The binder covers a helix and the neighbouring loop of a bacterial DUF1801 domain-containing protein, a surface where charged side chains surround a small hydrophobic patch. The binder is a nanobody, numbered sequentially rather than by an antibody scheme.

Target: MQRKLDSPEAYRKAVPEHQKELFEKVRAAIFEAVPEIEEINEFGMLGYPGLANLAAQKHHVSLYVLPEILAKHKDRFPGTSCGKSCLRFKKADQADSEKLVKLLKEVRKTRLARE

Starting nanobody: QVQLQESGGGLVQPGGSLRLSCAASGSIREIVLMGWYRQTPGNQRELVATIILGRIIRYADSLKGRFTISRENAENTVYLQMNSLKPEDTAIYYCKYLAFRNPRRVAEYWGQGTQVTVSS

Here is the predicted structure of the unmutated complex.
Amino acid sequence: MQRKLDSPEAYRKAVPEHQKELFEKVRAAIFEAVPEIEEINEFGMLGYPGLANLAAQKHHVSLYVLPEILAKHKDRFPGTSCGKSCLRFKKADQADSEKLVKLLKEVRKTRLARE
Amino acid sequence: QVQLQESGGGLVQPGGSLRLSCAASGSIREIVLMGWYRQTPGNQRELVATIILGRIIRYADSLKGRFTISRENAENTVYLQMNSLKPEDTAIYYCKYLAFRNPRRVAEYWGQGTQVTVSS
């Protein structure tokens, strides 16, 4: 269950220990892809305006991204559950850093082109 | 505010070893990622290795097995052990940290670079 928290730091501290490595691996890929991106709280999770949302949920970590870009990349993450707008990771080895960075850079590029 | 300084580069014969280190100074907030990159003339910097949380490690595929990244948690220092060096490893080696510069934003910090030359 997502919780309403006052800051990104508070959200990160509330992530359960068993999910910490997976969560921080996905989060690091966000900053690796767009180093100056802002991190905020929104929708009861972490938000990265114009790029992504990130949540630690009971049994997985969810990365929310632009659906049309996700559709192009979903086959690169075998073993993950994939909704319309999110990838759901259960294990750190499912969250390949190079593939995540590539996906996130394409999201950023697409969003900047529409501005 | 954060300044990075690499050391340990130099001239070495093929098959030799070097250990690079990168020390961070200044007021250091949460570090998201530490890493090593290298650059040859006319090319972009390329990944060598990264480390997250002191234990999640990624290497460039071609360098796996010869290079080892490690971290000294107490001193915010990252190391690169380079073994079985080849002439094609000749490059300027840069350390990179991704660290918060304020509570909401991460910044990229780069060192000045250290030259590694592998030549007889």

All structures and shifts in binding here are computed, and none has been checked by measurement. Every change is made in the binder, on the running best.

## Candidate 1: V106T

Q: V106 in CDR3 rests against target F31. Which better describes the V106T prediction: a stronger binder than the starting design, or a weaker one?

A: A stronger binder, and it becomes the running best. Threonine keeps the F31 contact and adds a hydrogen bond to the backbone of target P35. Similar in shape to valine but carrying a hydroxyl, it probably suits this boundary between hydrophobic and polar surface.

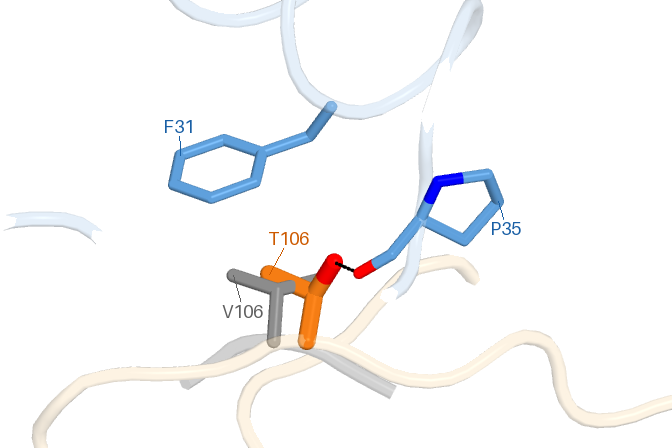
V106T beside target F31 and P35, with the old side chain gray, the new one orange and target residues blue. These views use one predicted model apiece and draw its polar contacts as dashes; the text counts only contacts that most of the models share.

## Candidate 2: L98I

Q: L98 in CDR3 lies against target F31 and E32. In which direction does L98I push predicted binding?

A: Sharply downward. I98 only grazes target P35, and the binder shifts, losing contacts with target E21, E24 and A28 and bringing its own E30 near the like-charged target E39. Isoleucine branches closer to the backbone, which may disturb the fit in this setting.

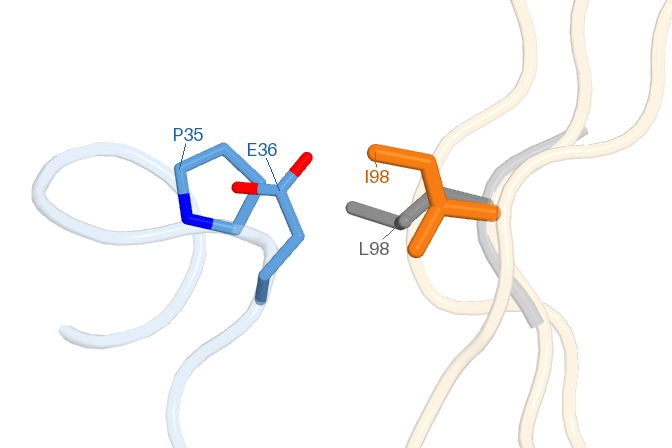
An overlay of L98I near target P35 and E36.

## Candidate 3: L33M+L98V+R105S

Q: L33 in CDR1 brushes target E32, L98 meets target F31 and E32, and R105 in CDR3 pairs with target E38 and hydrogen-bonds to the E36 backbone. Is L33M+L98V+R105S positive, negative or null for predicted affinity?

A: Strongly negative, most likely. No reliable binding arrangement emerges. Less packing and a lost salt bridge are plausible causes, though the changes cannot be separated.

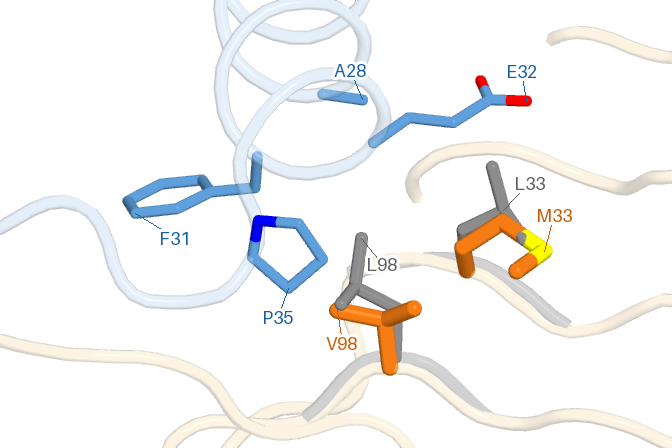
An overlay of L98V and L33M near target A28, F31, E32 and P35.

## Candidate 4: G54Y

Q: G54 in CDR2 has no lasting contact with the target. Is the G54Y variant expected to bind worse?

A: Yes, worse. The tyrosine finds no steady partner either, so contacts do not explain the drop. Losing glycine's flexibility may strain this version of the loop.

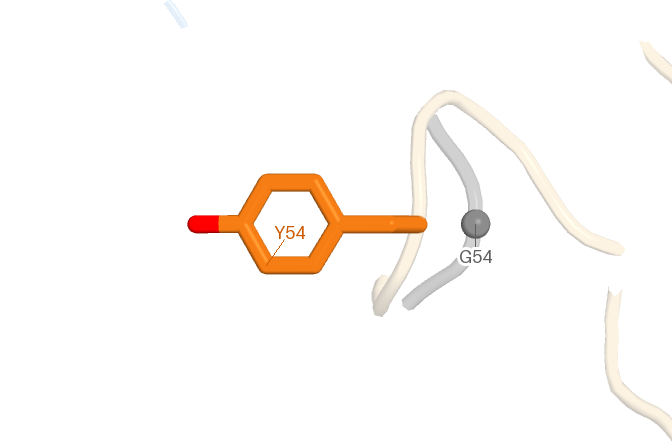
G54Y, with no target residue near enough to draw.

## Candidate 5: V32M+I56R

Q: V32 in CDR1 sits on target A28 and F31, and I56 in CDR2 on target E21 and K25. After V32M+I56R, does predicted binding go down?

A: Yes, a long way, and the binder's placement becomes uncertain. Methionine may crowd the hydrophobic patch, or arginine may be repelled by target K25.

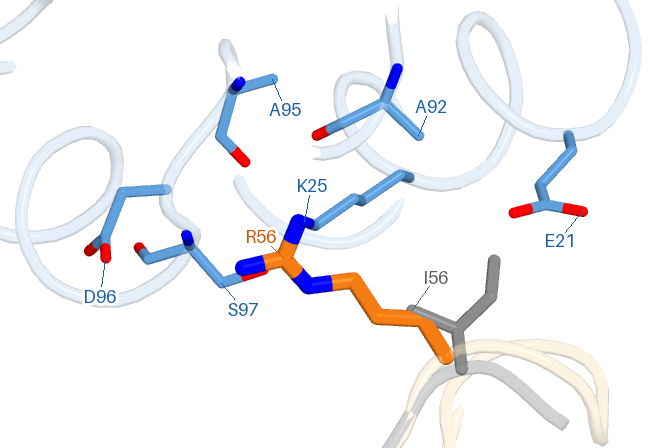
An overlay of I56R near target E21, K25 and S97.

## Candidate 6: I56Y+F100Q

Q: I56 touches target E21 and K25, while F100 in CDR3 covers target R27 and F31. Would I56Y+F100Q be expected to raise or lower binding relative to the running best?

A: Lower it greatly, most likely, with no dependable model of the complex. Glutamine gives up a ring suited to aromatic and arginine neighbours, and tyrosine may be too bulky at 56.

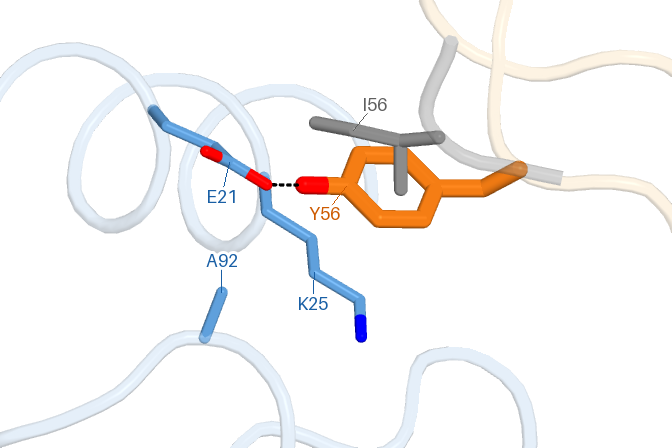
I56Y beside target E21, K25 and A92.

## Candidate 7: L53A+N102D

Q: L53 in CDR2 leans on target E24, and N102 in CDR3 has no steady partner. Is L53A+N102D predicted to be a stronger binder than the running best, or a weaker one?

A: A stronger binder, and both changes carry forward. A53 still touches target E24, and D102 remains unengaged. Binder T106 gains a backbone-to-backbone hydrogen bond with target P35, while binder R55 loses its salt bridge to target E21. The loops may settle more comfortably, but neither change can claim the credit alone.

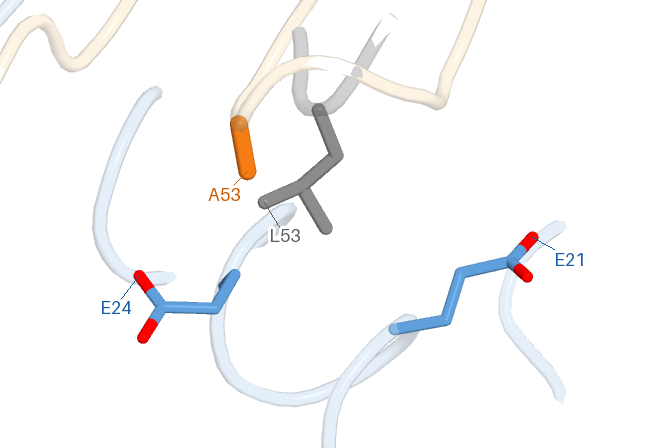
L53A beside target E21 and E24.

## Candidate 8: I52V+R58G

Q: In CDR2, I52 contacts target A28, while R58 forms a salt bridge with target E32 and packs and hydrogen-bonds with S97. Which way does I52V+R58G push modelled binding?

A: Steeply downward. V52 merely skims target E24, K25 and A28, and G58 holds no contact. Shortening both side chains probably sacrifices packing and charge pairing together.

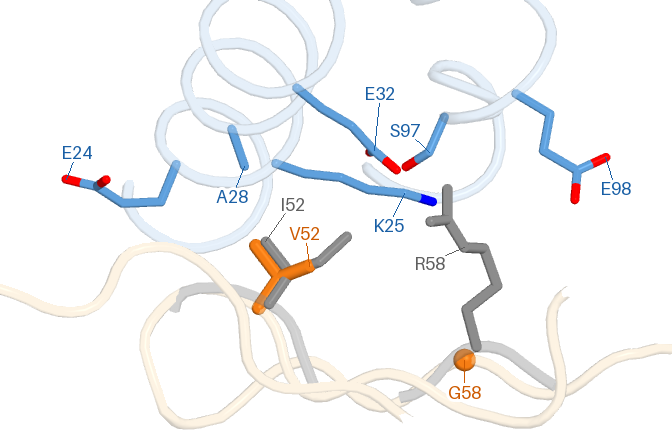
I52V and R58G with target E24, K25, A28, E32, S97 and E98.

## Candidate 9: R58L+L98H

Q: R58 engages target E32 and S97, and L98 now touches target F31, E32 and P35. How does R58L+L98H rate for predicted affinity: positive, negative or null?

A: Very negative, most likely, and the binder finds no convincing position. Leucine cannot form the salt bridge, and polar histidine may suit target F31 poorly.

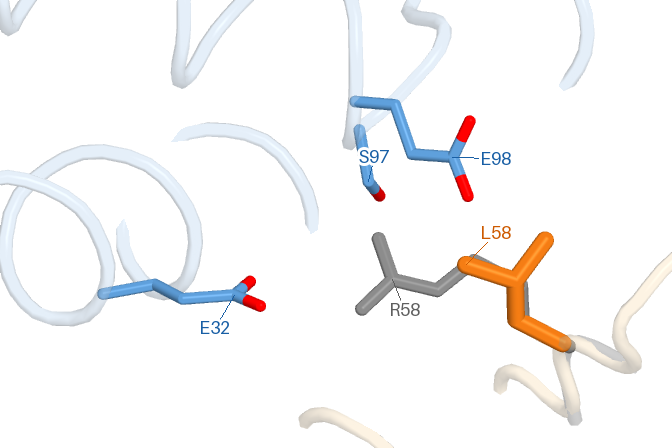
An overlay of R58L near target E32, S97 and E98.

## Candidate 10: G54Y+R55G+L98I

Q: G54 makes no steady contact, its neighbour R55 now pairs with target E17, and L98 meets target F31, E32 and P35. Is G54Y+R55G+L98I expected to bind worse?

A: No, better, and it becomes the running best. Y54 lies across target K20, E21 and E24, I98 holds F31 and E32, and binder I52 reaches target K25. The E17 salt bridge goes, as do binder A53's contact, R58's packing against target S97 and T106's backbone-to-backbone bond.

G54Y and L98I each fared badly alone, so context matters. Perhaps glycine at 55, with the smaller A53, lets the loop lay its tyrosine on the helix. No candidate isolates that effect.

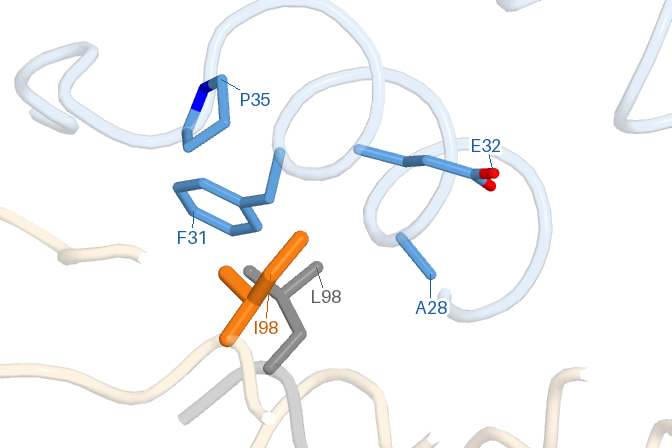
L98I beside target A28, F31, E32 and P35.

## Candidate 11: A53L+Y54V+R105Y

Q: A53 has no steady partner, Y54 covers target K20, E21 and E24, and R105 pairs with target E38. Does predicted binding fall after A53L+Y54V+R105Y?

A: Yes, it falls far. L53 grazes target R12, V54 misses K20, and Y105 keeps a hydrogen bond and packing with E38 but no salt bridge. Binder F100 also leaves target R27. These losses apparently outweigh gains elsewhere, including a backbone bond from binder A107 to target P35.

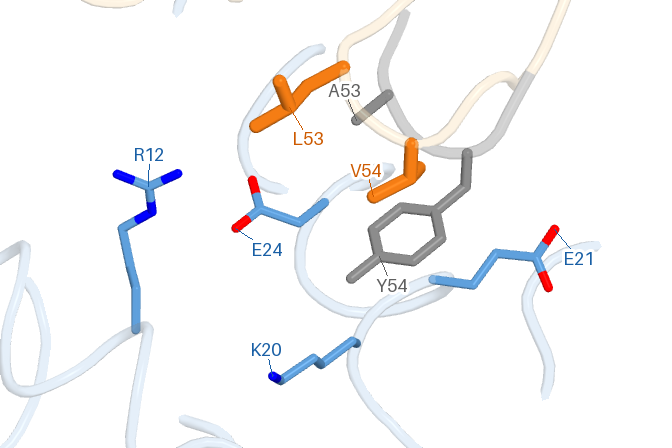
Y54V and A53L with target R12, K20, E21 and E24.

## Candidate 12: E30I+Y54D+I56L

Q: E30 in CDR1 forms salt bridges with target R12 and R27, despite the like-charged E24 nearby. Y54 and I56 cover the helix around target E21. Should E30I+Y54D+I56L raise or lower predicted binding?

A: Lower it markedly, most likely, leaving no trustworthy placement. Isoleucine cannot pair with the arginines, and aspartate may be repelled by the target's glutamates.

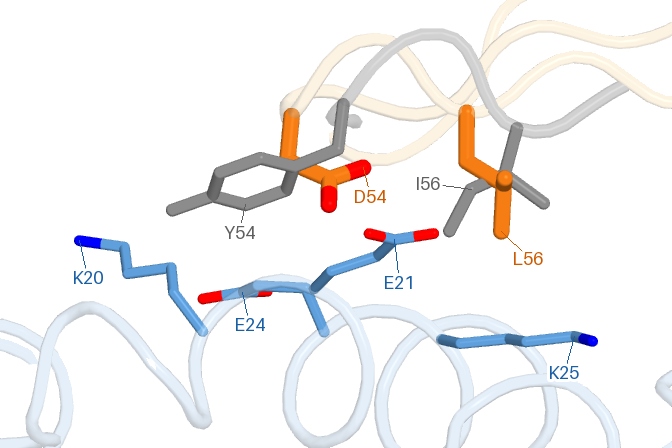
Y54D and I56L with target K20, E21, E24 and K25.

## Candidate 13: I57T

Q: I57 in CDR2 makes no consistent target contact. Is I57T modelled as a stronger binder or a weaker one?

A: Neither; it is about equivalent and is not kept. Threonine also stays clear of the target, which probably explains the tolerance.

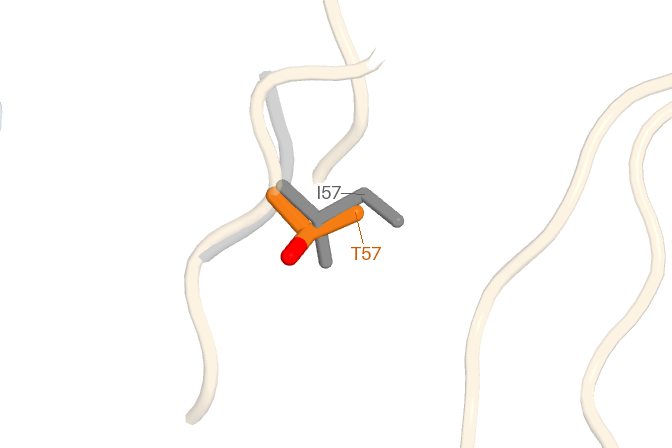
I57T, with no target residue within drawing range.

## Candidate 14: L33I+R104L

Q: L33 touches target E32, while R104 in CDR3 lies along target E38 and bonds backbone to backbone with E39. Where does L33I+R104L send predicted binding?

A: Far downward. The binder shifts, although L104 keeps both interactions and I33 adds target A28. The contacts offer little explanation; removing a positive charge beside an acidic loop may contribute.

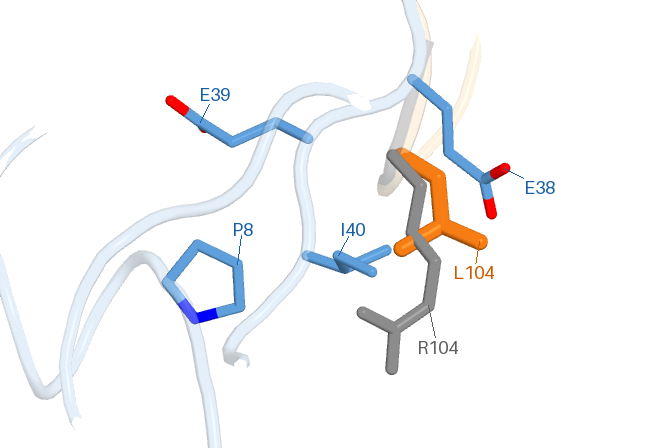
R104L beside target P8, E38, E39 and I40.

## Candidate 15: I52L+T106V

Q: I52 rests on target K25 and A28, and T106 touches target F31 and hydrogen-bonds to the P35 backbone. Is I52L+T106V positive, negative or null for computed affinity?

A: Heavily negative, most likely. L52 keeps only A28, and V106 touches F31 and P35 without the hydrogen bond. This agrees with the first candidate's case for a hydroxyl, though I52L may share the blame.

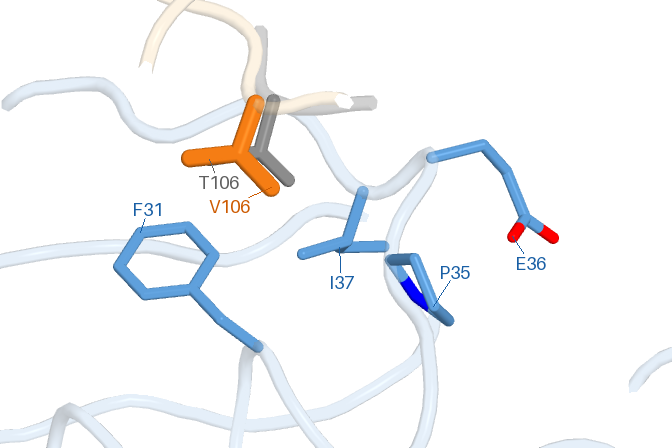
T106V beside target F31, P35, E36 and I37.

## Candidate 16: Y54Q

Q: Y54 spans target K20, E21 and E24. Is Y54Q predicted to bind worse?

A: Yes, worse. Glutamine retains only E24, although binder R58 regains packing with target S97. In this loop arrangement, a broad ring probably covers the carbon stems of those charged side chains better.

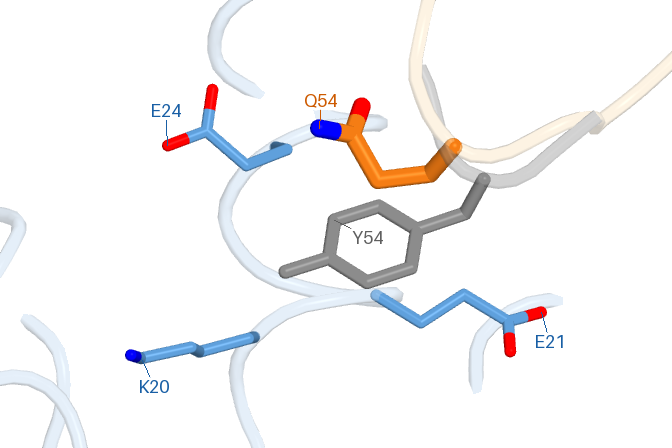
Y54Q beside target K20, E21 and E24.

## Candidate 17: V32L+I56L+F100G

Q: V32 and F100 both meet target F31, also touching A28 and R27 respectively, and I56 sits on target E21 and K25. Does V32L+I56L+F100G bring expected binding down?

A: Yes, severely, and no credible complex results. Removing the ring probably leaves a gap, and either leucine may fit less snugly than the residue it replaces.

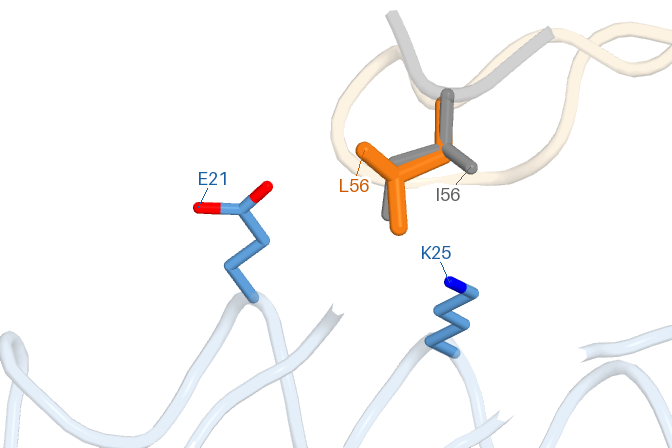
I56L beside target E21 and K25.

## Candidate 18: L33Q+Y54W

Q: L33 contacts target E32, and Y54 covers target K20, E21 and E24. Would L33Q+Y54W be expected to raise or lower binding?

A: Lower it, most likely. The binder docks differently: Q33 hydrogen-bonds to the backbone of target N41, while W54 bonds to target N53 and nestles among Y64, V65, P67 and S85. Either change may disfavor the original fit, and the new contacts apparently do not compensate.

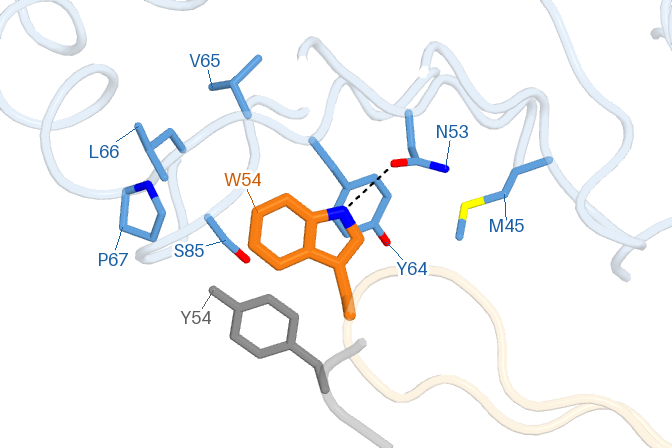
An overlay of Y54W near target N53, Y64, V65, P67 and S85.

## Candidate 19: E30W+I56S

Q: E30 pairs with target R12 and R27, and I56 lies against target E21 and K25. Is E30W+I56S predicted to be a stronger binder or a weaker one?

A: A much weaker one, with its position unresolved. Tryptophan forfeits the charge pairing and serine offers little packing surface, so either could be responsible.

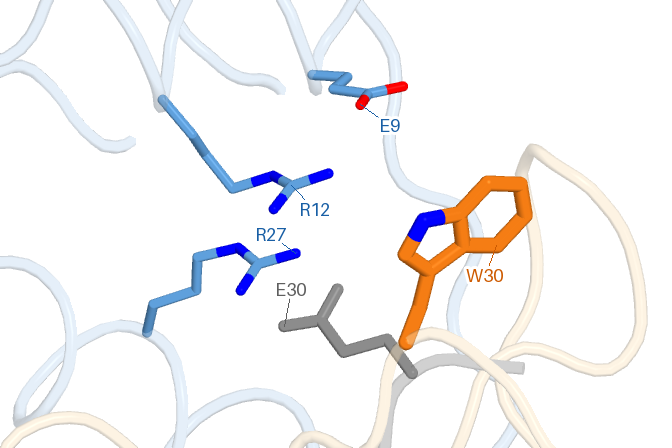
E30W beside target E9, R12 and R27.

## What this target wants

The best design overall is candidate 10, carrying L53A+G54Y+R55G+L98I+N102D+V106T. It is predicted to bind far better than the start, with a confidently modelled interface.

Final nanobody: QVQLQESGGGLVQPGGSLRLSCAASGSIREIVLMGWYRQTPGNQRELVATIIAYGIIRYADSLKGRFTISRENAENTVYLQMNSLKPEDTAIYYCKYIAFRDPRRTAEYWGQGTQVTVSS

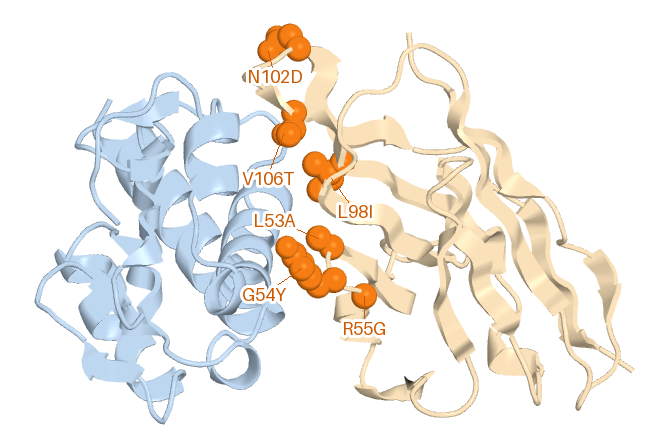
The final complex, with the target pale blue, the binder pale orange and side chains that differ from the start as orange spheres.

The predictions favor close hydrophobic packing around target A28 and F31, supplied by binder V32, I52, I98 and aromatic F100. At the edge of that patch, they favor threonine at binder 106, whose hydroxyl can reach the backbone of target P35.

Along the helix, they favor binder Y54 and I56 lying over target K20, E21, E24 and K25. Tyrosine succeeds only in the design that also has small residues at 53 and 55, and isoleucine at 98 likewise depends on its setting.

Around the rim, they favor complementary charges: binder E30 for target R12 and R27, R58 for E32, and R105 for E38, with R104 alongside that acidic loop.

They discourage removing those charges, giving up the rings at binder 54 and 100, or reshaping the side chains at 32, 52 and 56, although most of this evidence comes from combined changes. Binder position 57, which stays off the target, tolerates threonine without predicted gain.